Scientist: The design is a nanobody against a DUF1643 domain-containing protein from Paenibacillus.

Target: MKQGAMFDSERKYRYLLTREWDITRPKLLYIMLNPSTANESSEDQTSRQCLFFANKFQYGSLEVVNLYSLRSTDPKRLKESLIDPVGLETDKYIIEAALRADRVVIAWGEKHFFNKRDKKVME

Starting nanobody: QVQLVESGGGLVQAGGSLRLSCVVSGSVSYILEAGWYRQAPGKQRELVAAIALNGRTNYVDSVKGRFTISKDNAKKTVYLQMNSLKPEDTADYFCNLLLLGRGLSEVWGQGTQVTVSS

In silico complex, binder last:
């Protein structure tokens, strides 16, 4: 499996996560609220669930982008910071990923990505 | 503010055709994806067809070769051409847009009923 991620130079923002295991299959794009802890070489619970879904529904690659690209390991630091939570390149990565994707999915919240999607969208 | 109005549903005999339209009103910056979803009684809403920003299309297996999604940017309209309709296609059909502007928005239409009689 080919793995990747795109960060800013200080690795404060994760703009893109990429996973590719079958180039003959379609590409799936997830748009999430904010980054999980996954990076170019490691998975977390969120990225494992995205990989499982993508493979189950016969996709061959996965890209993840975020509305707010700022990585957060400490919620208190976010409240105390003047740092922009969105990130300068966030919209660029979203649009470019959408141009590569065969299908786009919105994922809100780690535990209920697909089951609660309609409820969040109706807001 | 963006609104979606679907039309083109109705009652049709098996083997027939319908064309669904979804007219988009309001100011729109980027449509990252547009699609048609359907929901039959007692079932979850499922994707039928999607068209990506770059024009690539995606279909659920049960409609491949029978349904065609398209868009007309000048008319701000998304279409679903449904041919060779089967009773199994009976459902409420919903237009969906994923928009990027001052944030991300997903917008749904109110739905249009398609009923296919045997």
């Amino acid at each position: 499996m080919k793995q990747g991620a795109m960060f800013d130079s200080e690795r404060k923002y994760r703009y893109l996560l990429t996973r590719e295991w079958d180039i003959t299959r379609p590409k799936l794009l997830y748009i999430m609220l904010n980054p999980s802890t996954a990076n170019e070489s490691s998975e977390d619970q969120t990225s494992r669930q995205c990989l499982f879904f993508a493979n189950k529904f016969q996709y061959g690659s996965l890209e993840v982008v975020n509305l707010y690209s700022l990585r957060s390991t400490d919620p208190k630091r976010l409240k105390e910071s003047l740092i922009d939570p969105v990130g300068l390149e966030t919209d660029k990565y979203i649009i470019e990923a959408a141009l590569r994707a065969d299908r786009v999915v919105i994922a809100w919240g780690e535990k209920h990505f697909f089951n609660k999607r309609d409820k969040k969208v109706m807001e | 503010q963006v609104q979606l109005v679907e039309s083109g549903g109705g009652l049709v005999q098996a083997g027939g055709s319908l064309r669904l339209s979804c007219v988009v009103s309001g100011s729109v910056s980027y449509i990252l994806e547009a699609g048609w979803y359907r929901q039959a009684p007692g079932k979850q809403r499922e994707l039928v067809a999607a068209i990506a920003l770059n024009g690539r299309t995606n279909y659920v297996d049960s409609v491949k070769g029978r349904f065609t999604i398209s868009k007309d940017n000048a008319k701000k309209t998304v279409y679903l051409q449904m041919n060779s309709l089967k009773p199994e296609d009976t459902a409420d059909y919903f237009c969906n847009l994923l928009l990027l502007g001052r944030g991300l928005s997903e917008v749904w239409g109110q739905g249009t009923q398609v009923t296919v009689s045997s």

How does it sit?

Colleague: Every structure and binding outcome here is a prediction from modeled complexes, not a measurement. Numbering runs sequentially along each chain, without an antibody scheme.

The binder's Tyr30 and Leu32 in CDR1, Leu53 in CDR2 and Leu100 in CDR3 cover a target helix bearing Ile95, Ala98 and Leu99. Its Leu98, Leu104 and Glu106 in CDR3 reach the neighboring strands, while Glu33, Asn54 and Arg56 supply polar contacts. Each mutant is compared with the parent sequence, the best so far, which is replaced only when a mutant improves on it.

Scientist: What about giving the binder tyrosine in place of Glu33, valine in place of Leu53 and arginine in place of Leu98?

Colleague: Glu33 forms a salt bridge with target Arg103 and a hydrogen bond to the backbone of target Val104. Leu53 touches target Ala98 and Leu99, and Leu98 meets target Ile106. Predicted affinity falls sharply, and no reliable pose emerges. Losing the charge pair or disturbing either hydrophobic contact could be responsible.

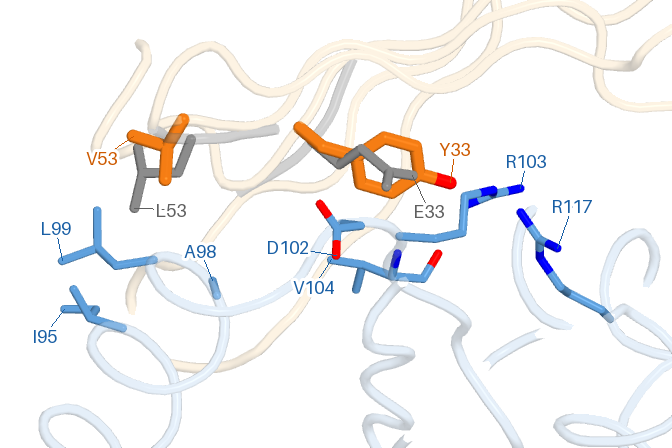
Binder Val53 and Tyr33 overlaid on the parent's pose near target Leu99 and Arg103, with old side chains gray, new ones orange and target residues blue. These views use one predicted model apiece and draw its polar contacts as dashes; only those that persist from model to model count as bonds in the text.

Scientist: And tyrosine in place of Leu32?

Colleague: That leucine rests against target Ala98. The predicted effect is strongly negative, with no dependable placement for the binder. The space beside the helix is probably too tight for a large ring with a polar tip.

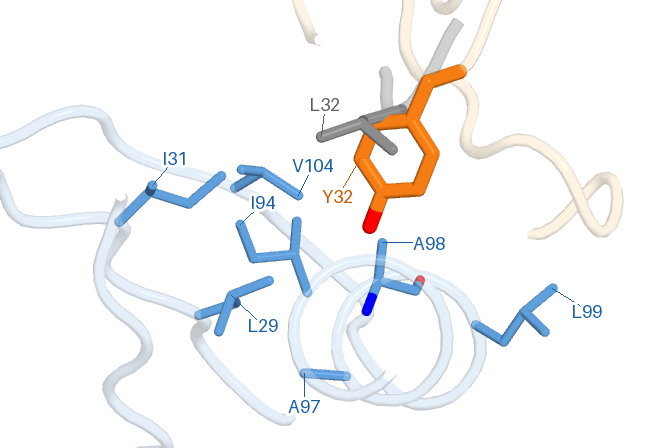
Binder Tyr32 overlaid on the parent's pose near target Ile94 and Ala98.

Scientist: Methionine in place of Ala52, in CDR2?

Colleague: The alanine only grazes target Ala101. The change is predicted to be harmless, though no improvement. The pose shifts and methionine reaches target Ala101 through Val104, so extra contact alone apparently isn't enough.

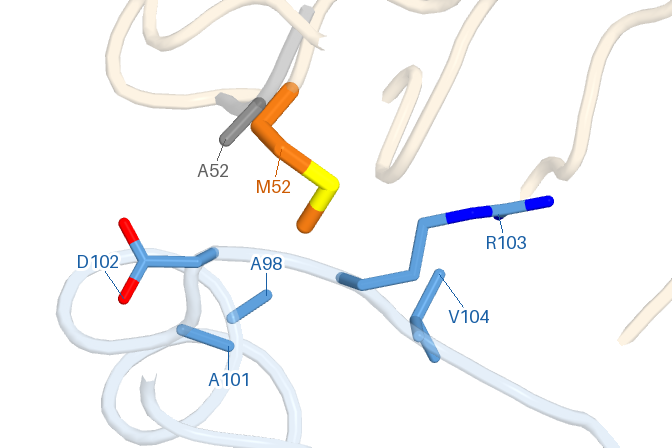
Binder Met52 with target Ala101, Asp102, Arg103 and Val104.

Scientist: What does glutamine in place of Glu106 do?

Colleague: The glutamate lies against target Ile106 and Val121. Predicted affinity holds steady. Glutamine keeps the Ile106 contact, suggesting that the negative charge is dispensable.

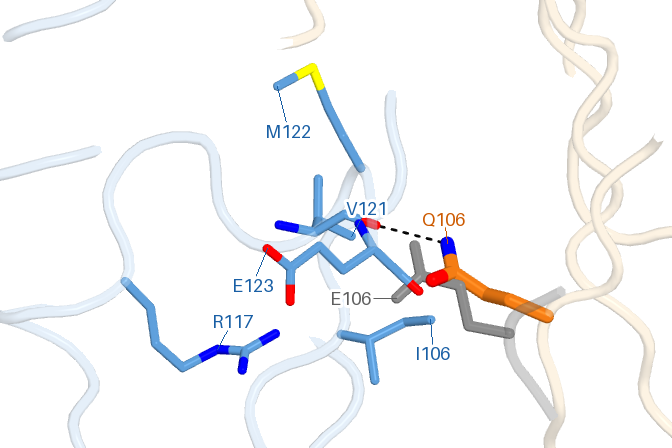
Binder Gln106 with target Ile106 and Val121.

Scientist: Glycine in place of Arg102, in CDR3?

Colleague: This arginine makes no lasting contact with the target. The predicted effect is neutral. Although the pose shifts, glycine makes none either, so the side chain seems to contribute little.

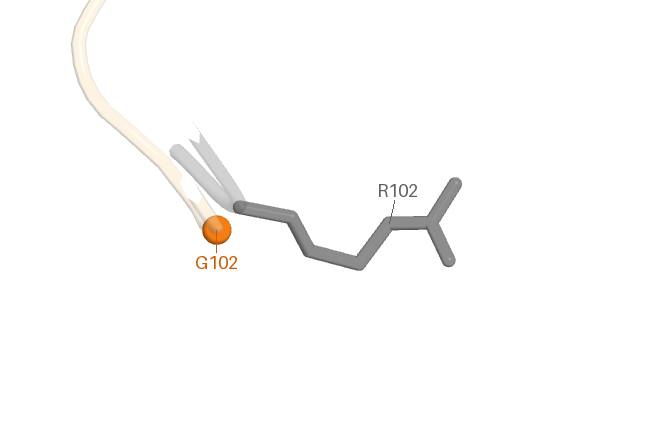
Binder Gly102, with no target residue close enough to draw.

Scientist: How about aspartate in place of Tyr30?

Colleague: The ring covers target Ile95. This is predicted to be very harmful, and the pose becomes uncertain. A short, charged side chain is probably a poor partner for that greasy spot on the helix.

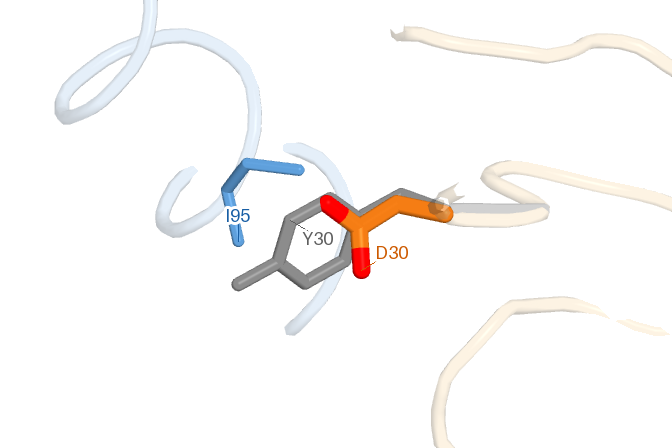
Binder Asp30 with target Ile95.

Scientist: Proline in place of Leu104?

Colleague: The leucine nestles against target Ile31 and Leu67. Predicted affinity falls, without a trustworthy pose. Proline has less reach and restricts the backbone, so it may both uncover that patch and distort CDR3.

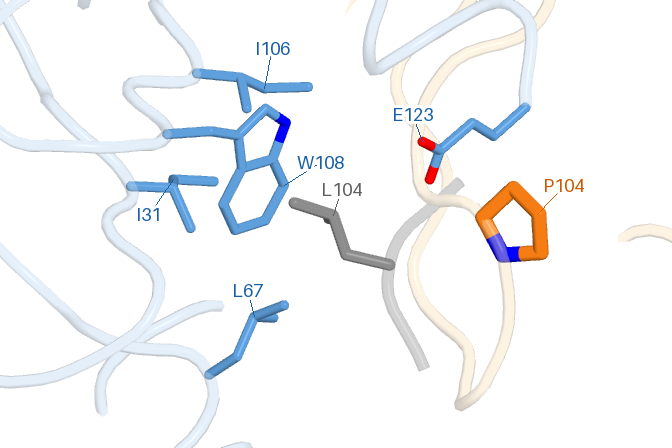
Binder Pro104 overlaid on the parent's pose near target Ile31 and Leu67.

Scientist: Suppose we combine methionine in place of Tyr30, lysine in place of Glu33 and aspartate in place of Ala50.

Colleague: Tyr30 covers target Ile95, Glu33 pairs with target Arg103, and Ala50 in CDR2 just brushes that arginine. The predicted effect is heavily negative, leaving no clear pose. Lysine would face a like charge, a plausible cause, but the changes aren't separated.

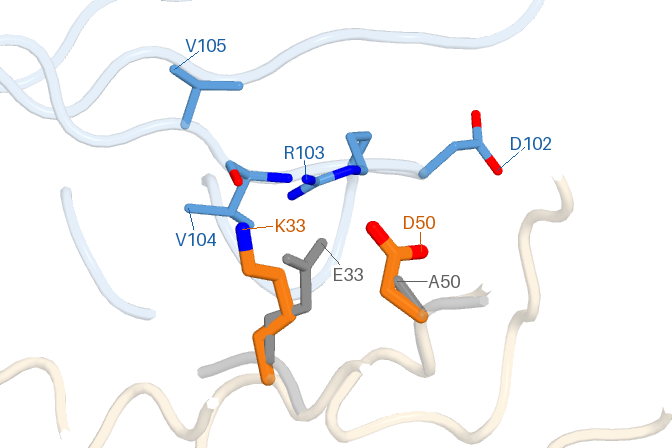
Binder Lys33 and Asp50 overlaid on the parent's pose near target Asp102 and Arg103.

Scientist: And arginine in place of Glu106?

Colleague: Here again the glutamate touches target Ile106 and Val121. Arginine is predicted to be harmful, and the binder finds no settled position. Since glutamine is tolerated, the likely trouble is added length or a positive charge near target Arg117.

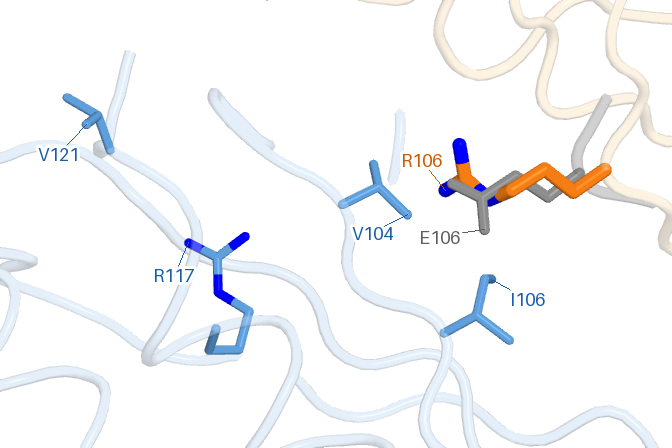
Binder Arg106 with target Ile106, Arg117 and Val121.

Scientist: What about glycine in place of Ala50, valine in place of Ala52 and tyrosine in place of Asn54?

Colleague: The alanines lightly touch target Arg103 and Ala101, respectively. Asn54 sits against target Leu99 and hydrogen-bonds to its backbone. Predicted affinity drops steeply, with no convincing pose. Tyrosine or the branched valine might crowd the helix end, or glycine might loosen CDR2.

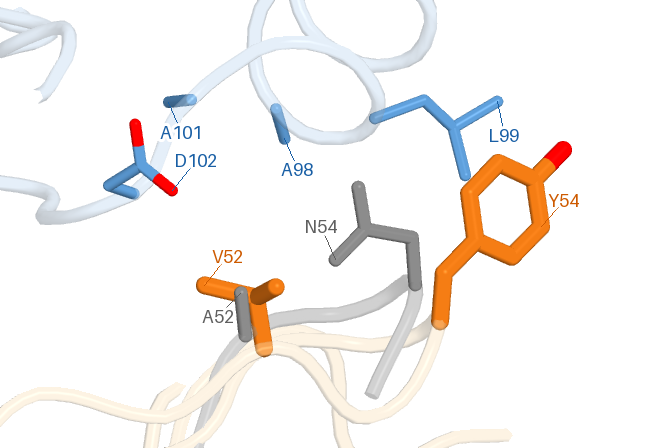
Binder Tyr54 and Val52 overlaid on the parent's pose near target Leu99 and Ala101.

Scientist: Glycine in place of Asn54, valine in place of Arg56 and phenylalanine in place of Leu104?

Colleague: Asn54 bonds to the backbone of target Leu99. Arg56 bonds to the backbone of target Arg100 and forms a salt bridge with target Asp102. Leu104 touches target Ile31 and Leu67.

The predicted effect is strongly positive, and this mutant becomes the parent sequence. Gly54 only skims the helix and Val56 rests on target Asp102, while Phe104 meets target Leu67, Ile106 and Trp108. The ring may fill that hydrophobic patch better, and glycine may ease the fit of CDR2, but neither is tested alone.

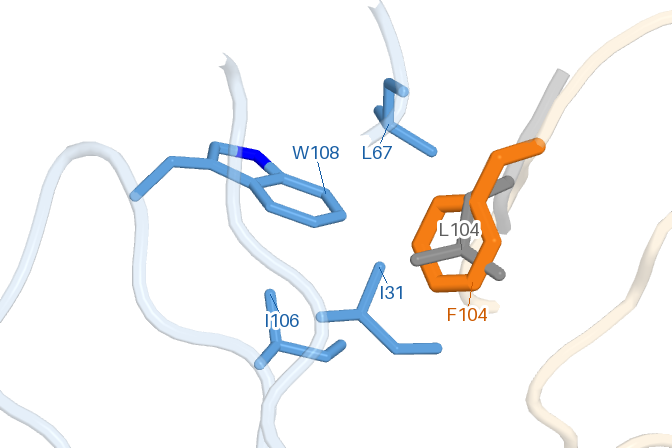
Binder Phe104 with target Ile31, Leu67, Ile106 and Trp108.

Scientist: From that parent, tryptophan in place of Glu33?

Colleague: The glutamate still holds target Arg103 and the backbone of target Val104. Predicted affinity falls. The binder adopts a different pose, with tryptophan against target Ile106. Hydrophobic bulk apparently can't replace those polar links.

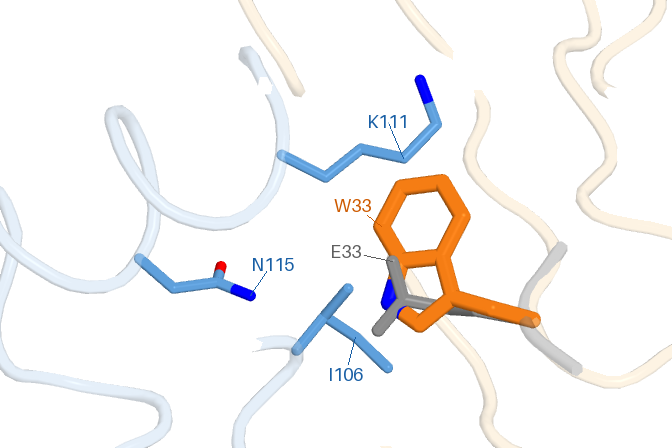
Binder Trp33 near target Ile106, with the old binder overlaid on the new pose.

Scientist: Glycine in place of Leu53?

Colleague: The leucine covers target Ala98 and Leu99. Removing it is predicted to be harmful. The binder sits differently and glycine makes no sustained contact, suggesting that leucine helps seat CDR2 on the helix.

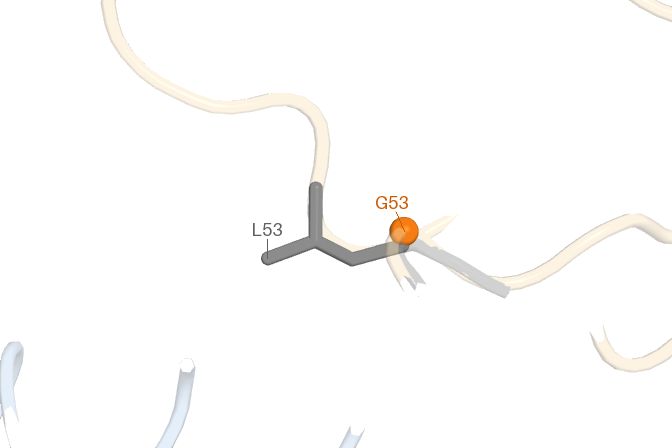
Binder Gly53, with the old binder overlaid on the new pose and no target residue close enough to draw.

Scientist: What happens with arginine in place of Val56, as in the starting design?

Colleague: Valine simply leans on target Asp102. Predicted affinity rises, and the parent sequence now carries arginine alongside Gly54 and Phe104. Arg56 regains the salt bridge and hydrogen-bonds to the backbones of target Leu99 and Arg100. Its positive tip probably suits the exposed carbonyls where the helix ends.

The pose also shifts. The binder's framework residues Tyr37 and Leu47 engage target Arg103, and Leu53 reaches target Ile95, while Asn58 loses a hydrogen bond to the backbone of target Asp102. The earlier gain thus seems to have come despite the valine.

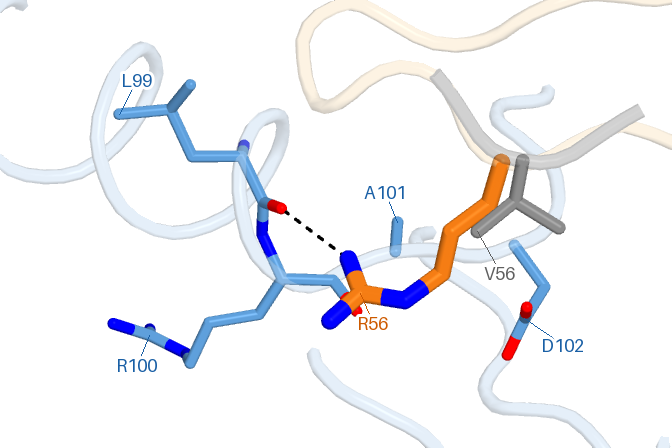
Binder Arg56 with target Leu99, Arg100 and Asp102.

Scientist: Aspartate in place of Asn58, in CDR2?

Colleague: The asparagine now makes only glancing contact with target Tyr59 and Asp102. Predicted affinity is essentially unchanged. In a shifted pose, Asp58 and Ala50 both touch target Arg103, but no new salt bridge appears, which may explain the lack of gain.

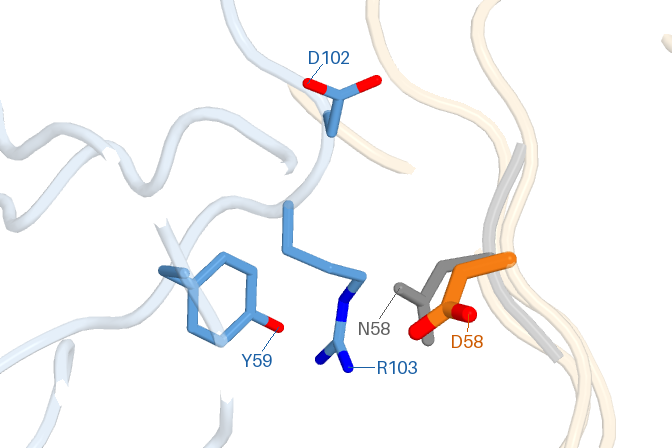
Binder Asp58 with target Tyr59, Asp102 and Arg103.

Scientist: How about phenylalanine in place of Leu98, isoleucine in place of Leu100 and lysine in place of Phe104?

Colleague: Leu98 touches target Val104 and Ile106, Leu100 meets target Asp91, Ile94 and Ile95, and Phe104 covers target Leu67, Ile106 and Trp108. The combination is predicted to be very harmful and yields no credible pose. A charge on the hydrophobic patch is one suspect, though either altered leucine could contribute.

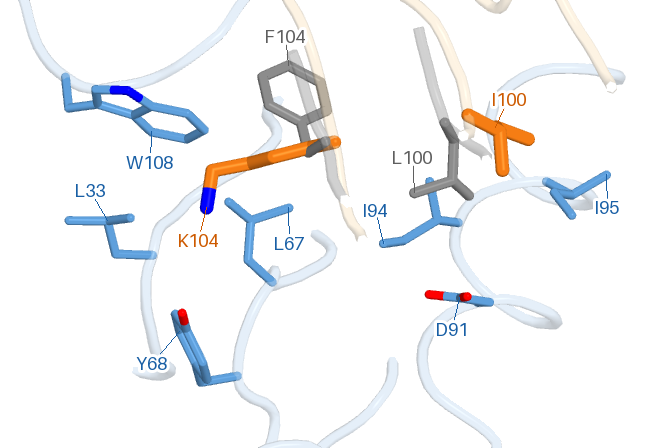
Binder Ile100 and Lys104 overlaid on the parent's pose near target Leu67, Ile95 and Trp108.

Scientist: And glutamine in place of Leu53, tryptophan in place of Gly54 and histidine in place of Arg56?

Colleague: Leu53 spans target Ile95, Ala98 and Leu99, Gly54 skims the helix, and Arg56 links the helix end to target Asp102. Predicted affinity falls a long way, and the binder's placement is unresolved. Added polarity at 53, bulk at 54 and lost reach and charge at 56 could each matter.

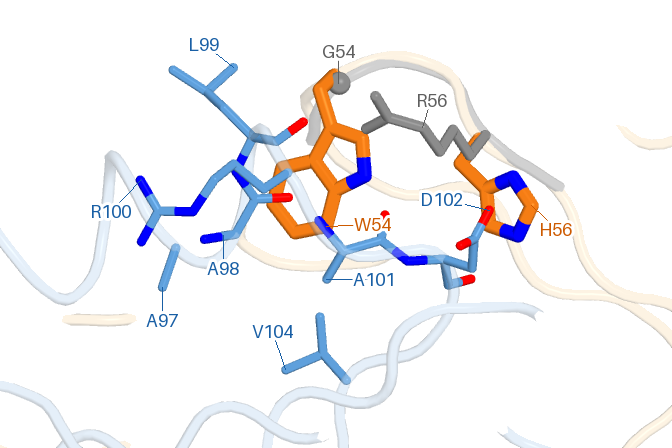
Binder His56 and Trp54 overlaid on the parent's pose near target Leu99, Arg100 and Asp102.

Scientist: Which design is best overall?

Colleague: The one with glycine in place of Asn54 and phenylalanine in place of Leu104, with Arg56 restored. Its predicted affinity is far above the starting design's, and its interface is modeled with confidence.

Final nanobody: QVQLVESGGGLVQAGGSLRLSCVVSGSVSYILEAGWYRQAPGKQRELVAAIALGGRTNYVDSVKGRFTISKDNAKKTVYLQMNSLKPEDTADYFCNLLLLGRGFSEVWGQGTQVTVSS

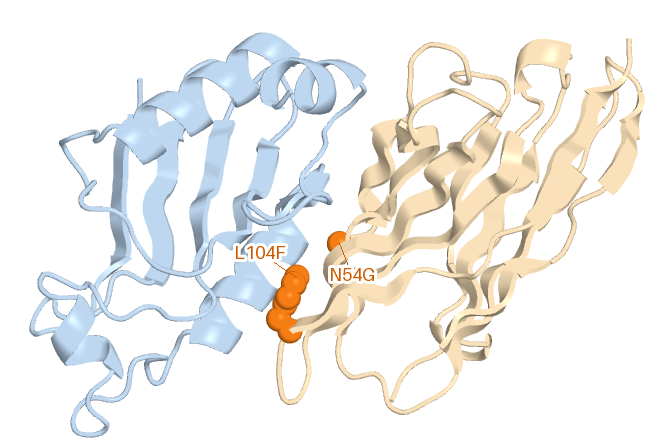
The whole final complex, with the target pale blue, the binder pale orange and side chains that differ from the start as orange spheres.

Scientist: So what does this target want from a binder?

Colleague: The predictions favor hydrophobic cover for two surfaces. The binder's Tyr30, Leu32, Leu53 and Leu100 cover the target helix from Ile94 to Leu99, while its Leu98 and Phe104 cover the patch formed by target Leu67, Val104, Ile106 and Trp108. They also favor two charged anchors, binder Glu33 for target Arg103 and binder Arg56 for target Asp102 and the helix end. Glycine at binder position 54 and phenylalanine at 104 are supported as a pair, and positions 52, 58 and 102 allow some variation.

In the binder, the predictions argue against aspartate at 30, tyrosine at 32, glycine at 53, proline at 104, arginine at 106 and giving up either anchor. Large rings at 54 and lysine at 104 also look risky, though that evidence comes only from combined changes.